# Nanobody variants against ClpS

The target is the ATP-dependent Clp protease adaptor ClpS from a Bacteroidales bacterium.

Target sequence: MKTSPKKQENIHISNRTEHCLILHNDSKNTFEFIIESLVDLCHHDPYQASQCALIAHYKGKCDIKKGMLEDLELLVKSFNKRGIVVTIE

Starting nanobody, numbered sequentially along the chain: QVQLVESGGGLVQAGGSLRLSCVVSGSIFSLHTYGWYRQAPGKQRELVAAITSGGYTFYVDSVKGRFTISKDNAKKTVYLQMNSLKPEDTADYFCNLILRMDAESGVWGQGTQVTVSS

A model of the two together, with the target as the first chain:
Amino acid sequence: MKTSPKKQENIHISNRTEHCLILHNDSKNTFEFIIESLVDLCHHDPYQASQCALIAHYKGKCDIKKGMLEDLELLVKSFNKRGIVVTIE
Amino acid sequence: QVQLVESGGGLVQAGGSLRLSCVVSGSIFSLHTYGWYRQAPGKQRELVAAITSGGYTFYVDSVKGRFTISKDNAKKTVYLQMNSLKPEDTADYFCNLILRMDAESGVWGQGTQVTVSS
Repeated sequence: MKTSPKKQENIHISNRTEHCLILHNDSKNTFEFIIESLVDLCHHDPYQASQCALIAHYKGKCDIKKGMLEDLELLVKSFNKRGIVVTIE
Repeated sequence: QVQLVESGGGLVQAGGSLRLSCVVSGSIFSLHTYGWYRQAPGKQRELVAAITSGGYTFYVDSVKGRFTISKDNAKKTVYLQMNSLKPEDTADYFCNLILRMDAESGVWGQGTQVTVSS
């Protein structure tokens, strides 16, 4: 009798539901740096970036990008490298 | 040191207009984002409008279509044109150099009072 090695299947059921990347206000980053980072990382035009930053300033947070979880996780890493805290919902 | 001085407040009847000015000194004016905030008695200070260093504007819903924020880099001045004024617009209006994502880190002026009578 031969025992087969266990097959590890990474059935990565990619979440087909779009998730949302959330920018939070903070007391560390300058307002202009946040706008530049939205343009650089999320490819917002300057109007969108300005609106998102001002909404987060005014309301405490703002949805800044929708997408698949895997793509948003890469963006979280990029924002973290800049010292900017974002979350996925 | 950075200073902001507001002016242009006053008493006006409902439906009237006022233009507020905020003169900024002690900084490189064109590199910053500025906001107008207001505080009614017993209420917290709230954002009304903002203009970024690049000239993009933002308005809260209650003032859209009635208020216009603008700036003049040569005069180092931020303006708030307020039209179709309502009694609920009565407040102290403050100019702020928005330094960080939170408003409390910014540099504030002393304010100018706007009173709208019915």

Every structure and binding outcome here comes from computational prediction, not from measurement.

## 1. I28->D

Binder I28, in CDR1, has no stable contact with the target. Might I28->D be expected to bind more poorly than the parent (the best design so far, here the starting nanobody)?

Prediction: No, it should bind better, and it becomes the parent. D28 makes no stable contact either, and binder F58 loses touch with target Y58, so the contacts do not explain the gain. Aspartate may simply suit this loop position better.

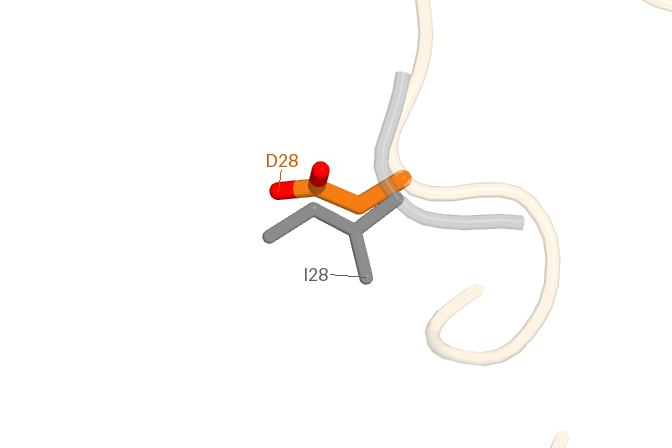
I28->D, with the old side chain gray and the new one orange; target residues, blue in the close-ups, are too distant to appear here. In every panel, a dashed line is a polar contact in that particular model; the text follows the consensus of the predictions, so the two can differ.

## 2. S53->A

Binder S53, in CDR2, hydrogen-bonds to target E32. Is S53->A predicted to strengthen or weaken binding?

Prediction: Neither; predicted binding stays about the same, and the parent is kept. Alanine has no hydroxyl and only grazes E32, which suggests that the hydrogen bond is worth little.

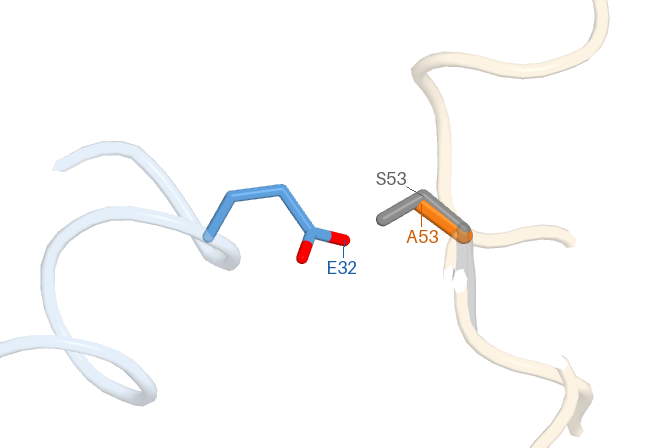
S53->A beside target E32.

## 3. D102->L

Binder D102, in CDR3, rests against target S27 and shares a backbone hydrogen bond with target D26. With D102->L, would the binder be expected to hold on more firmly?

Prediction: No, less firmly, so the parent stays. Leucine keeps the backbone bond and lies against target N25, D26 and S27. This loop is polar, so a hydrophobic side chain probably earns little by covering it.

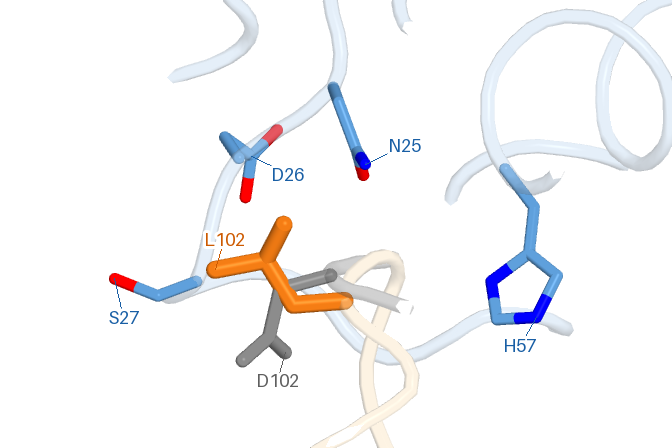
D102->L with target N25, D26, S27 and H57.

## 4. T33->N

Binder T33, in CDR1, touches target F31 and hydrogen-bonds to target E32. What is the likely effect of T33->N?

Prediction: Likely a loss in binding, and the swap is dropped. Asparagine keeps both interactions, but CDR3 loosens: binder I98 leaves target H57, R100 leaves target S27, and M101 loses its backbone bond to target D26. Threonine's compact, branched shape may help seat the neighboring loop.

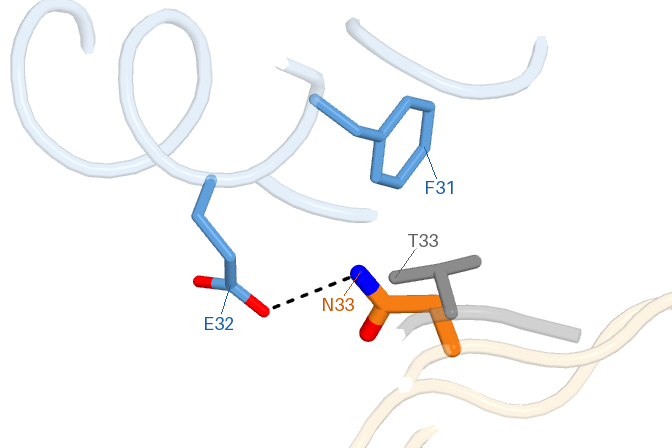
T33->N with target F31 and E32.

## 5. F58->Y + I98->L + R100->P

Binder F58, in CDR2, meets target L54 and I55. In CDR3, I98 touches target F31 and H57, while R100 lies along target S27, K28 and N29 and hydrogen-bonds to the K28 backbone. Might this variant be expected to bind more poorly?

Prediction: Yes, much poorer binding is expected, and the parent stays. The tyrosine and leucine preserve the old contacts, but P100 gives up N29 and the bond to K28. Hydrogen bonds from binder Y37 to target H57 and binder L99 to target F31 also vanish. Rigid proline may distort CDR3, though no swap is isolated.

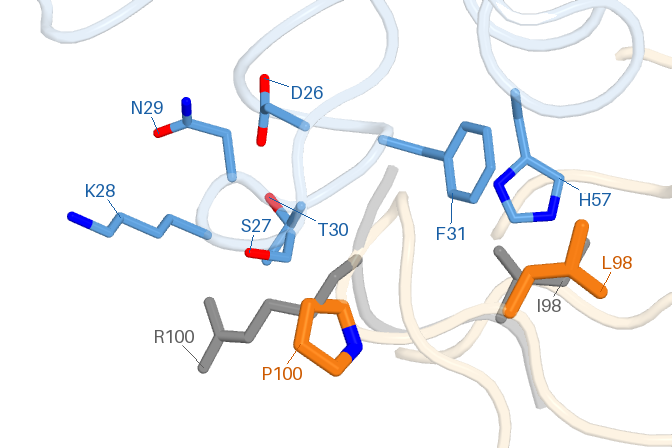
R100->P and I98->L with target D26 through F31, and H57.

## 6. S53->A + T57->A + M101->I

Binder S53 bonds to target E32, and the backbone of T57, also in CDR2, bonds to target Q51. M101, in CDR3, nestles among target N25, D26, F31, I34, A53 and A56, with backbone bonds to D26 and H57. Is this variant predicted to strengthen or weaken binding?

Prediction: It is predicted to strengthen it, and all three swaps enter the parent. A57 retains the Q51 bond, which needs no side chain. I101 keeps F31, I34 and the H57 bond and reaches target L23, although the backbone bonds to D26 from binder 101 and 102 are lost. Binder E104 now leans on H57. Isoleucine may fit this largely hydrophobic pocket well. S53->A was neutral alone, but the credit cannot be firmly divided.

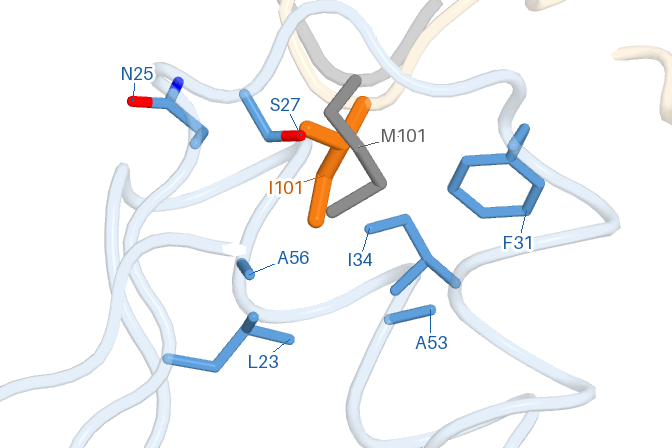
M101->I among target L23, N25, S27, F31, I34, A53 and A56.

## 7. Y56->L + R100->N + A103->I

Binder Y56, in CDR2, sits against target P46 and Y47. R100 touches target K28 and N29, close to the lysine's like charge, and A103, in CDR3, brushes target H57. With these swaps, would the binder be expected to hold on more firmly?

Prediction: No, far less firmly, so none is kept. L56 loses Y47, N100 shifts to target D26 and S27, and I103 presses on H57. Binder A57 also loses its bond to target Q51. Removing the like-charge pairing is evidently not enough, perhaps because two long side chains are shortened.

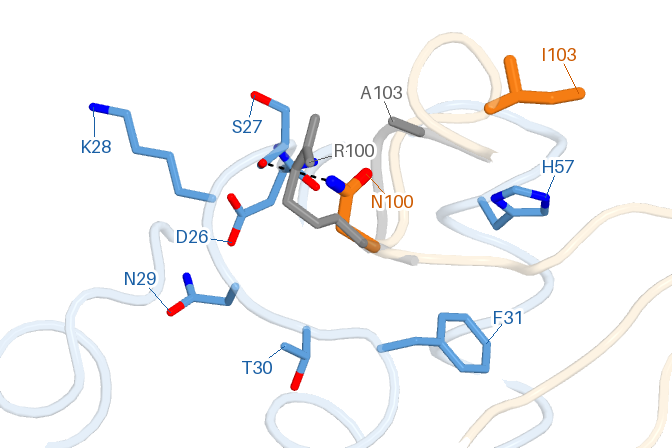
R100->N and A103->I with target D26 through F31, and H57.

## 8. R100->G + I101->M + E104->P

In CDR3, binder R100 contacts target K28 and N29, I101 fills the pocket by target F31 and I34, and E104 touches and hydrogen-bonds to target H57. What is the likely effect of this variant?

Prediction: Likely a large loss in binding, leaving the parent in place. M101 still occupies the pocket, but G100 only skims the target and P104 loses the H57 bond. Since methionine served in earlier parents, the glycine and proline, which both alter backbone flexibility, are the likelier causes.

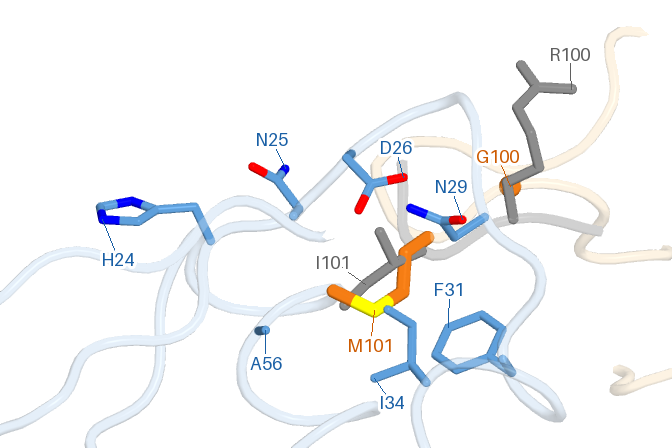
I101->M and R100->G with target H24, N25, D26, N29, F31, I34 and A56.

## 9. Y56->K

Binder Y56 rests its ring against target P46 and Y47. Might Y56->K be expected to bind more poorly?

Prediction: Yes, far poorer binding is expected, and tyrosine stays. Lysine reaches both residues and target S50 as well, so lost contacts at this site are not the explanation. A flexible, charged chain is probably a poor match for the rings of proline and tyrosine.

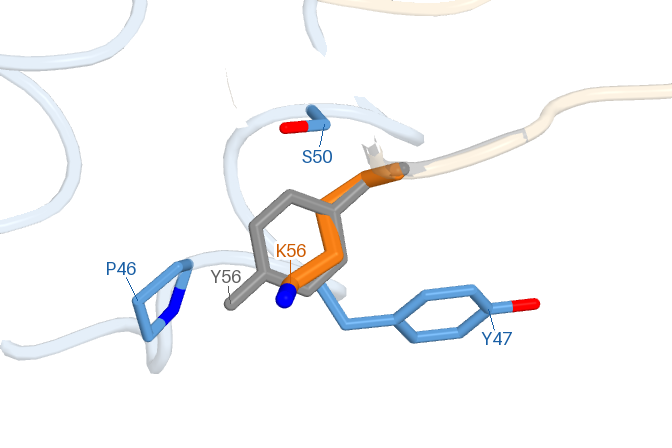
Y56->K with target P46, Y47 and S50.

## 10. H32->Y + A53->N

Binder H32, in CDR1, and A53 each make only glancing contact with target E32. Is this variant predicted to strengthen or weaken binding?

Prediction: It is predicted to weaken it sharply, and the parent is unchanged. Both new residues still just graze E32, while binder E104 no longer lies against target H57. The larger side chains may crowd the loops, but the contacts give no clear cause.

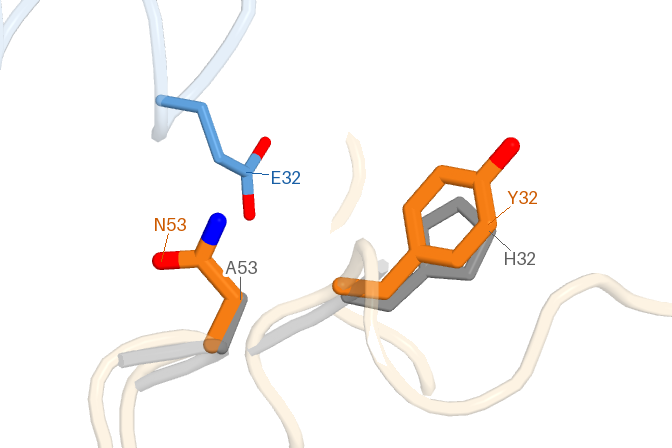
A53->N and H32->Y near target E32.

## 11. A53->Y

Binder A53 sits at the edge of target E32, which hydrogen-bonds to binder T33. With A53->Y, would the binder be expected to hold on more firmly?

Prediction: No, much less firmly, so alanine stays. Tyrosine makes fuller contact with E32, but the bond from T33 disappears. The ring plausibly crowds the glutamate away from its partner.

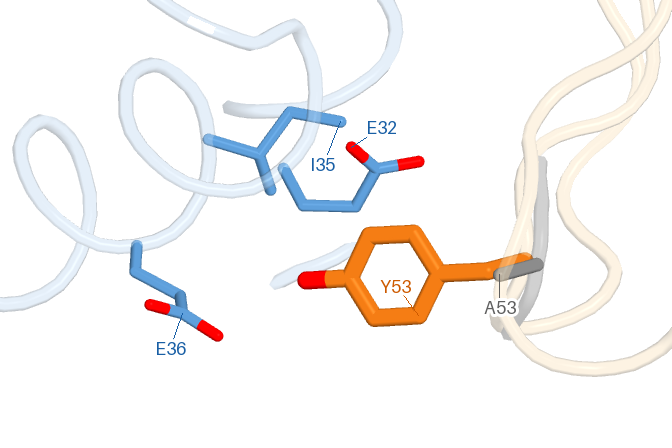
A53->Y with target E32, I35 and E36.

## 12. T52->I + F58->H + I101->V

In CDR2, binder T52 touches target I35, and F58 covers target Q51, L54 and I55. I101 reaches into the pocket as far as target L23. What is the likely effect of this variant?

Prediction: Likely a large loss in binding, and the swaps are discarded. I52 trades I35 for target S50. H58 hydrogen-bonds to S50 but leaves I55, V101 falls short of L23, and binder A57 loses its Q51 bond. Reduced hydrophobic contact at all three sites may be responsible.

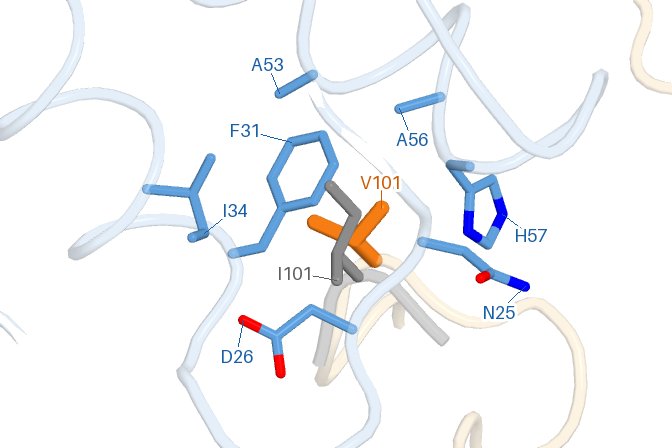
I101->V among target N25, D26, F31, I34, A53, A56 and H57.

## 13. E104->S

Binder E104 lies against target H57 and hydrogen-bonds to it. Might E104->S be expected to bind more poorly?

Prediction: Yes, poorer binding is expected, and the parent stays. Serine has no lasting contact with the target. It is probably too short to reach the histidine, which glutamate's carboxylate can engage.

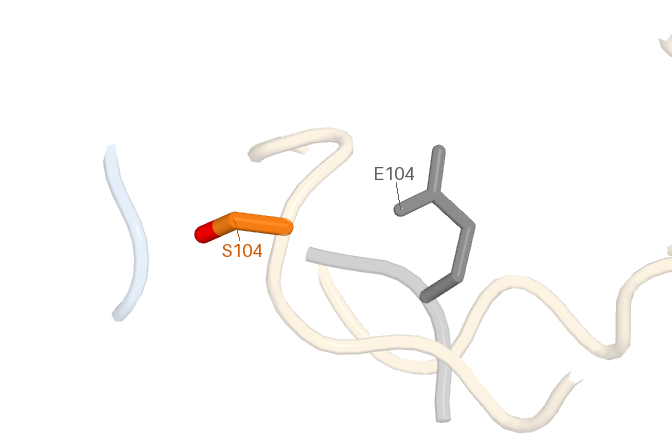
E104->S, with the old binder laid onto the new pose and no target residue near enough to draw.

## 14. A53->V

Binder A53 offers target E32 only the light touch of a methyl group. Is A53->V predicted to strengthen or weaken binding?

Prediction: It is predicted to weaken it greatly, so alanine remains. Valine presses against E32, and binder E104 no longer rests on target H57. The T33 bond survives this time, so its loss cannot be the general explanation. With serine and alanine tolerated, and valine and tyrosine costly, size looks like the limit.

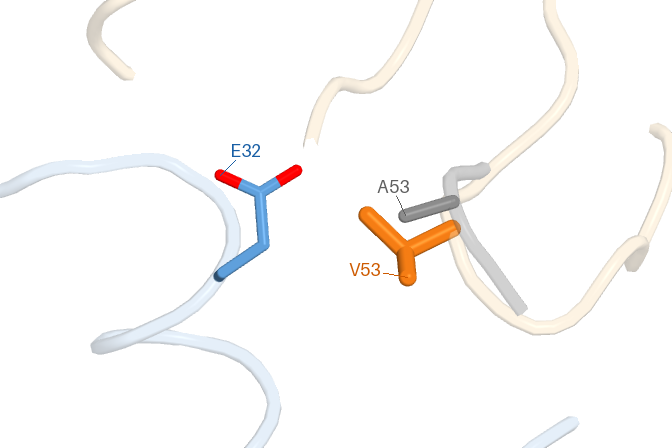
A53->V beside target E32.

## 15. Y56->Q + A57->W + I98->M

Binder Y56 meets target P46 and Y47, the A57 backbone bonds to target Q51, and I98 touches target F31 and H57. With these swaps, would the binder be expected to hold on more firmly?

Prediction: No, about as firmly as before, and the parent is kept. Q56 preserves tyrosine's contacts and hydrogen-bonds to target S50. W57 keeps the Q51 bond and adds contact with Y47, while M98 has the same partners as isoleucine. Position 56 can apparently do without a ring here, although gains and losses may be cancelling.

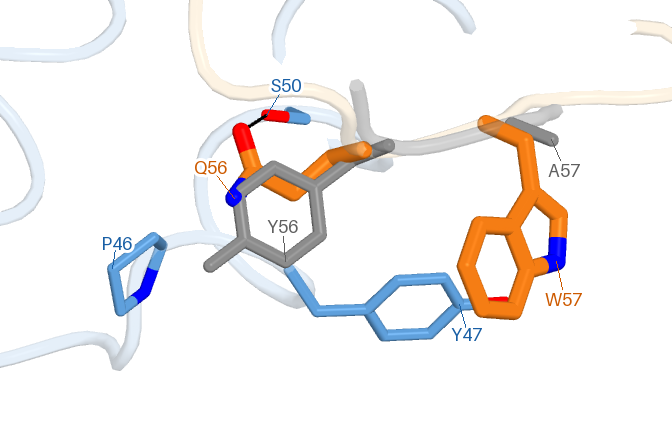
Y56->Q and A57->W with target P46, Y47 and S50.

## 16. I98->M + L99->I

Binder I98 lies against target F31 and H57, and its CDR3 neighbor L99 shares a backbone hydrogen bond with F31. What is the likely effect of this variant?

Prediction: Likely a gain in binding, and both swaps join the parent. The new residues keep the same partners, so the contacts do not show why. Flexible methionine may settle better against the two rings, and branched isoleucine may favor an extended backbone. Neither swap is tested alone.

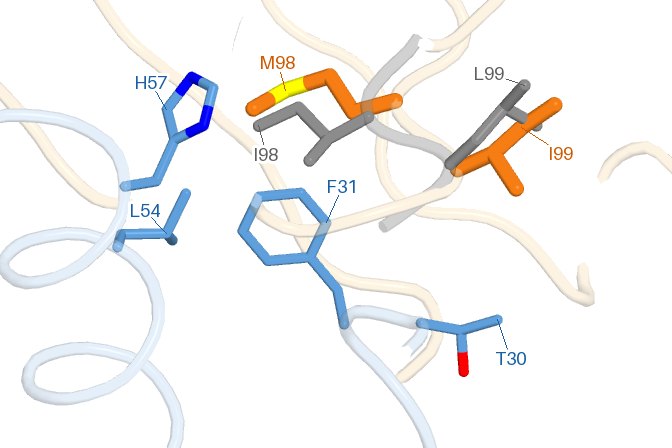
I98->M and L99->I with target T30, F31, L54 and H57.

## 17. Y56->S + R100->L + I101->H

Binder Y56 contacts target P46 and Y47. R100 runs along target S27, K28 and N29, bonding to the backbones of the first two, and I101 touches target N25, D26 and F31. Might this variant be expected to bind more poorly?

Prediction: Yes, much poorer binding is expected, and the parent stays. S56 and L100 make only faint contact, and binder I99 loses its backbone bond to F31. H101 keeps its place and gains a hydrogen bond to the target A53 backbone, which apparently cannot offset the other changes.

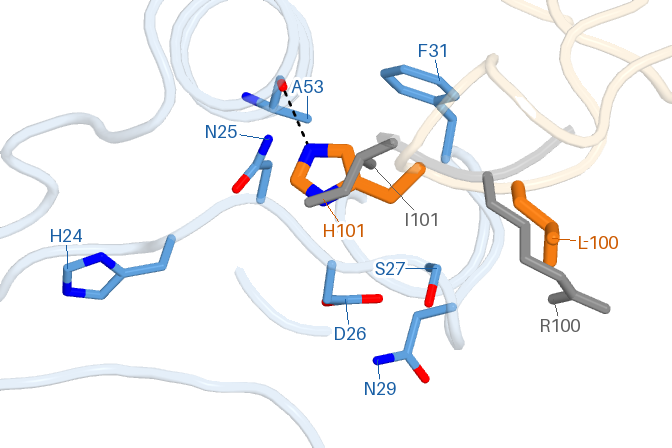
I101->H and R100->L with target H24, N25, D26, S27, N29, F31 and A53.

## What the predictions favor

The best design is variant 16, predicted to bind far better than the start, with a confidently modelled interface. It carries I28->D + S53->A + T57->A + I98->M + L99->I + M101->I.

Final sequence: QVQLVESGGGLVQAGGSLRLSCVVSGSDFSLHTYGWYRQAPGKQRELVAAITAGGYAFYVDSVKGRFTISKDNAKKTVYLQMNSLKPEDTADYFCNLMIRIDAESGVWGQGTQVTVSS

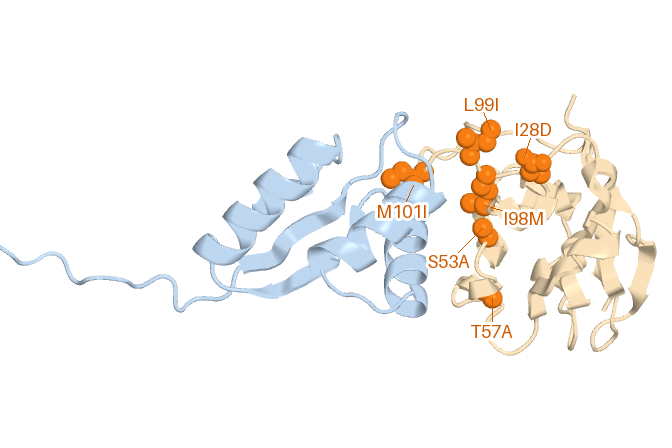
The final complex, with the target pale blue, the binder pale orange and the side chains that differ from the start as orange spheres.

The predictions favor a CDR3 whose backbone, at 99, 101 and 102, hydrogen-bonds to target F31, N29 and D26. Hydrophobic side chains at binder 98 and 101 cover target F31, with M98, I99 and I101 the best combination tried. R100 adds bonds to the target loop's backbone. Every variant replacing it is predicted to bind far worse, though each has other swaps too. Aspartate is preferred to leucine at 102, and glutamate to serine at 104, even though E104 is not among the final model's main contacts.

Outside CDR3, the models favor binder T33 at target F31 and E32, with only a small residue at binder 53 nearby and aspartate at 28, away from the interface. Binder Y56 covers target P46 and Y47, F58 covers target L54 and I55, and position 57 contributes mainly through its backbone. In the framework, Y37 bonds to target H57, while L47 and V60 meet target Y58; these three are never varied.

The predictions argue against bulk at 53, lysine at 56, asparagine at 33 and, less conclusively, glycine or proline in CDR3.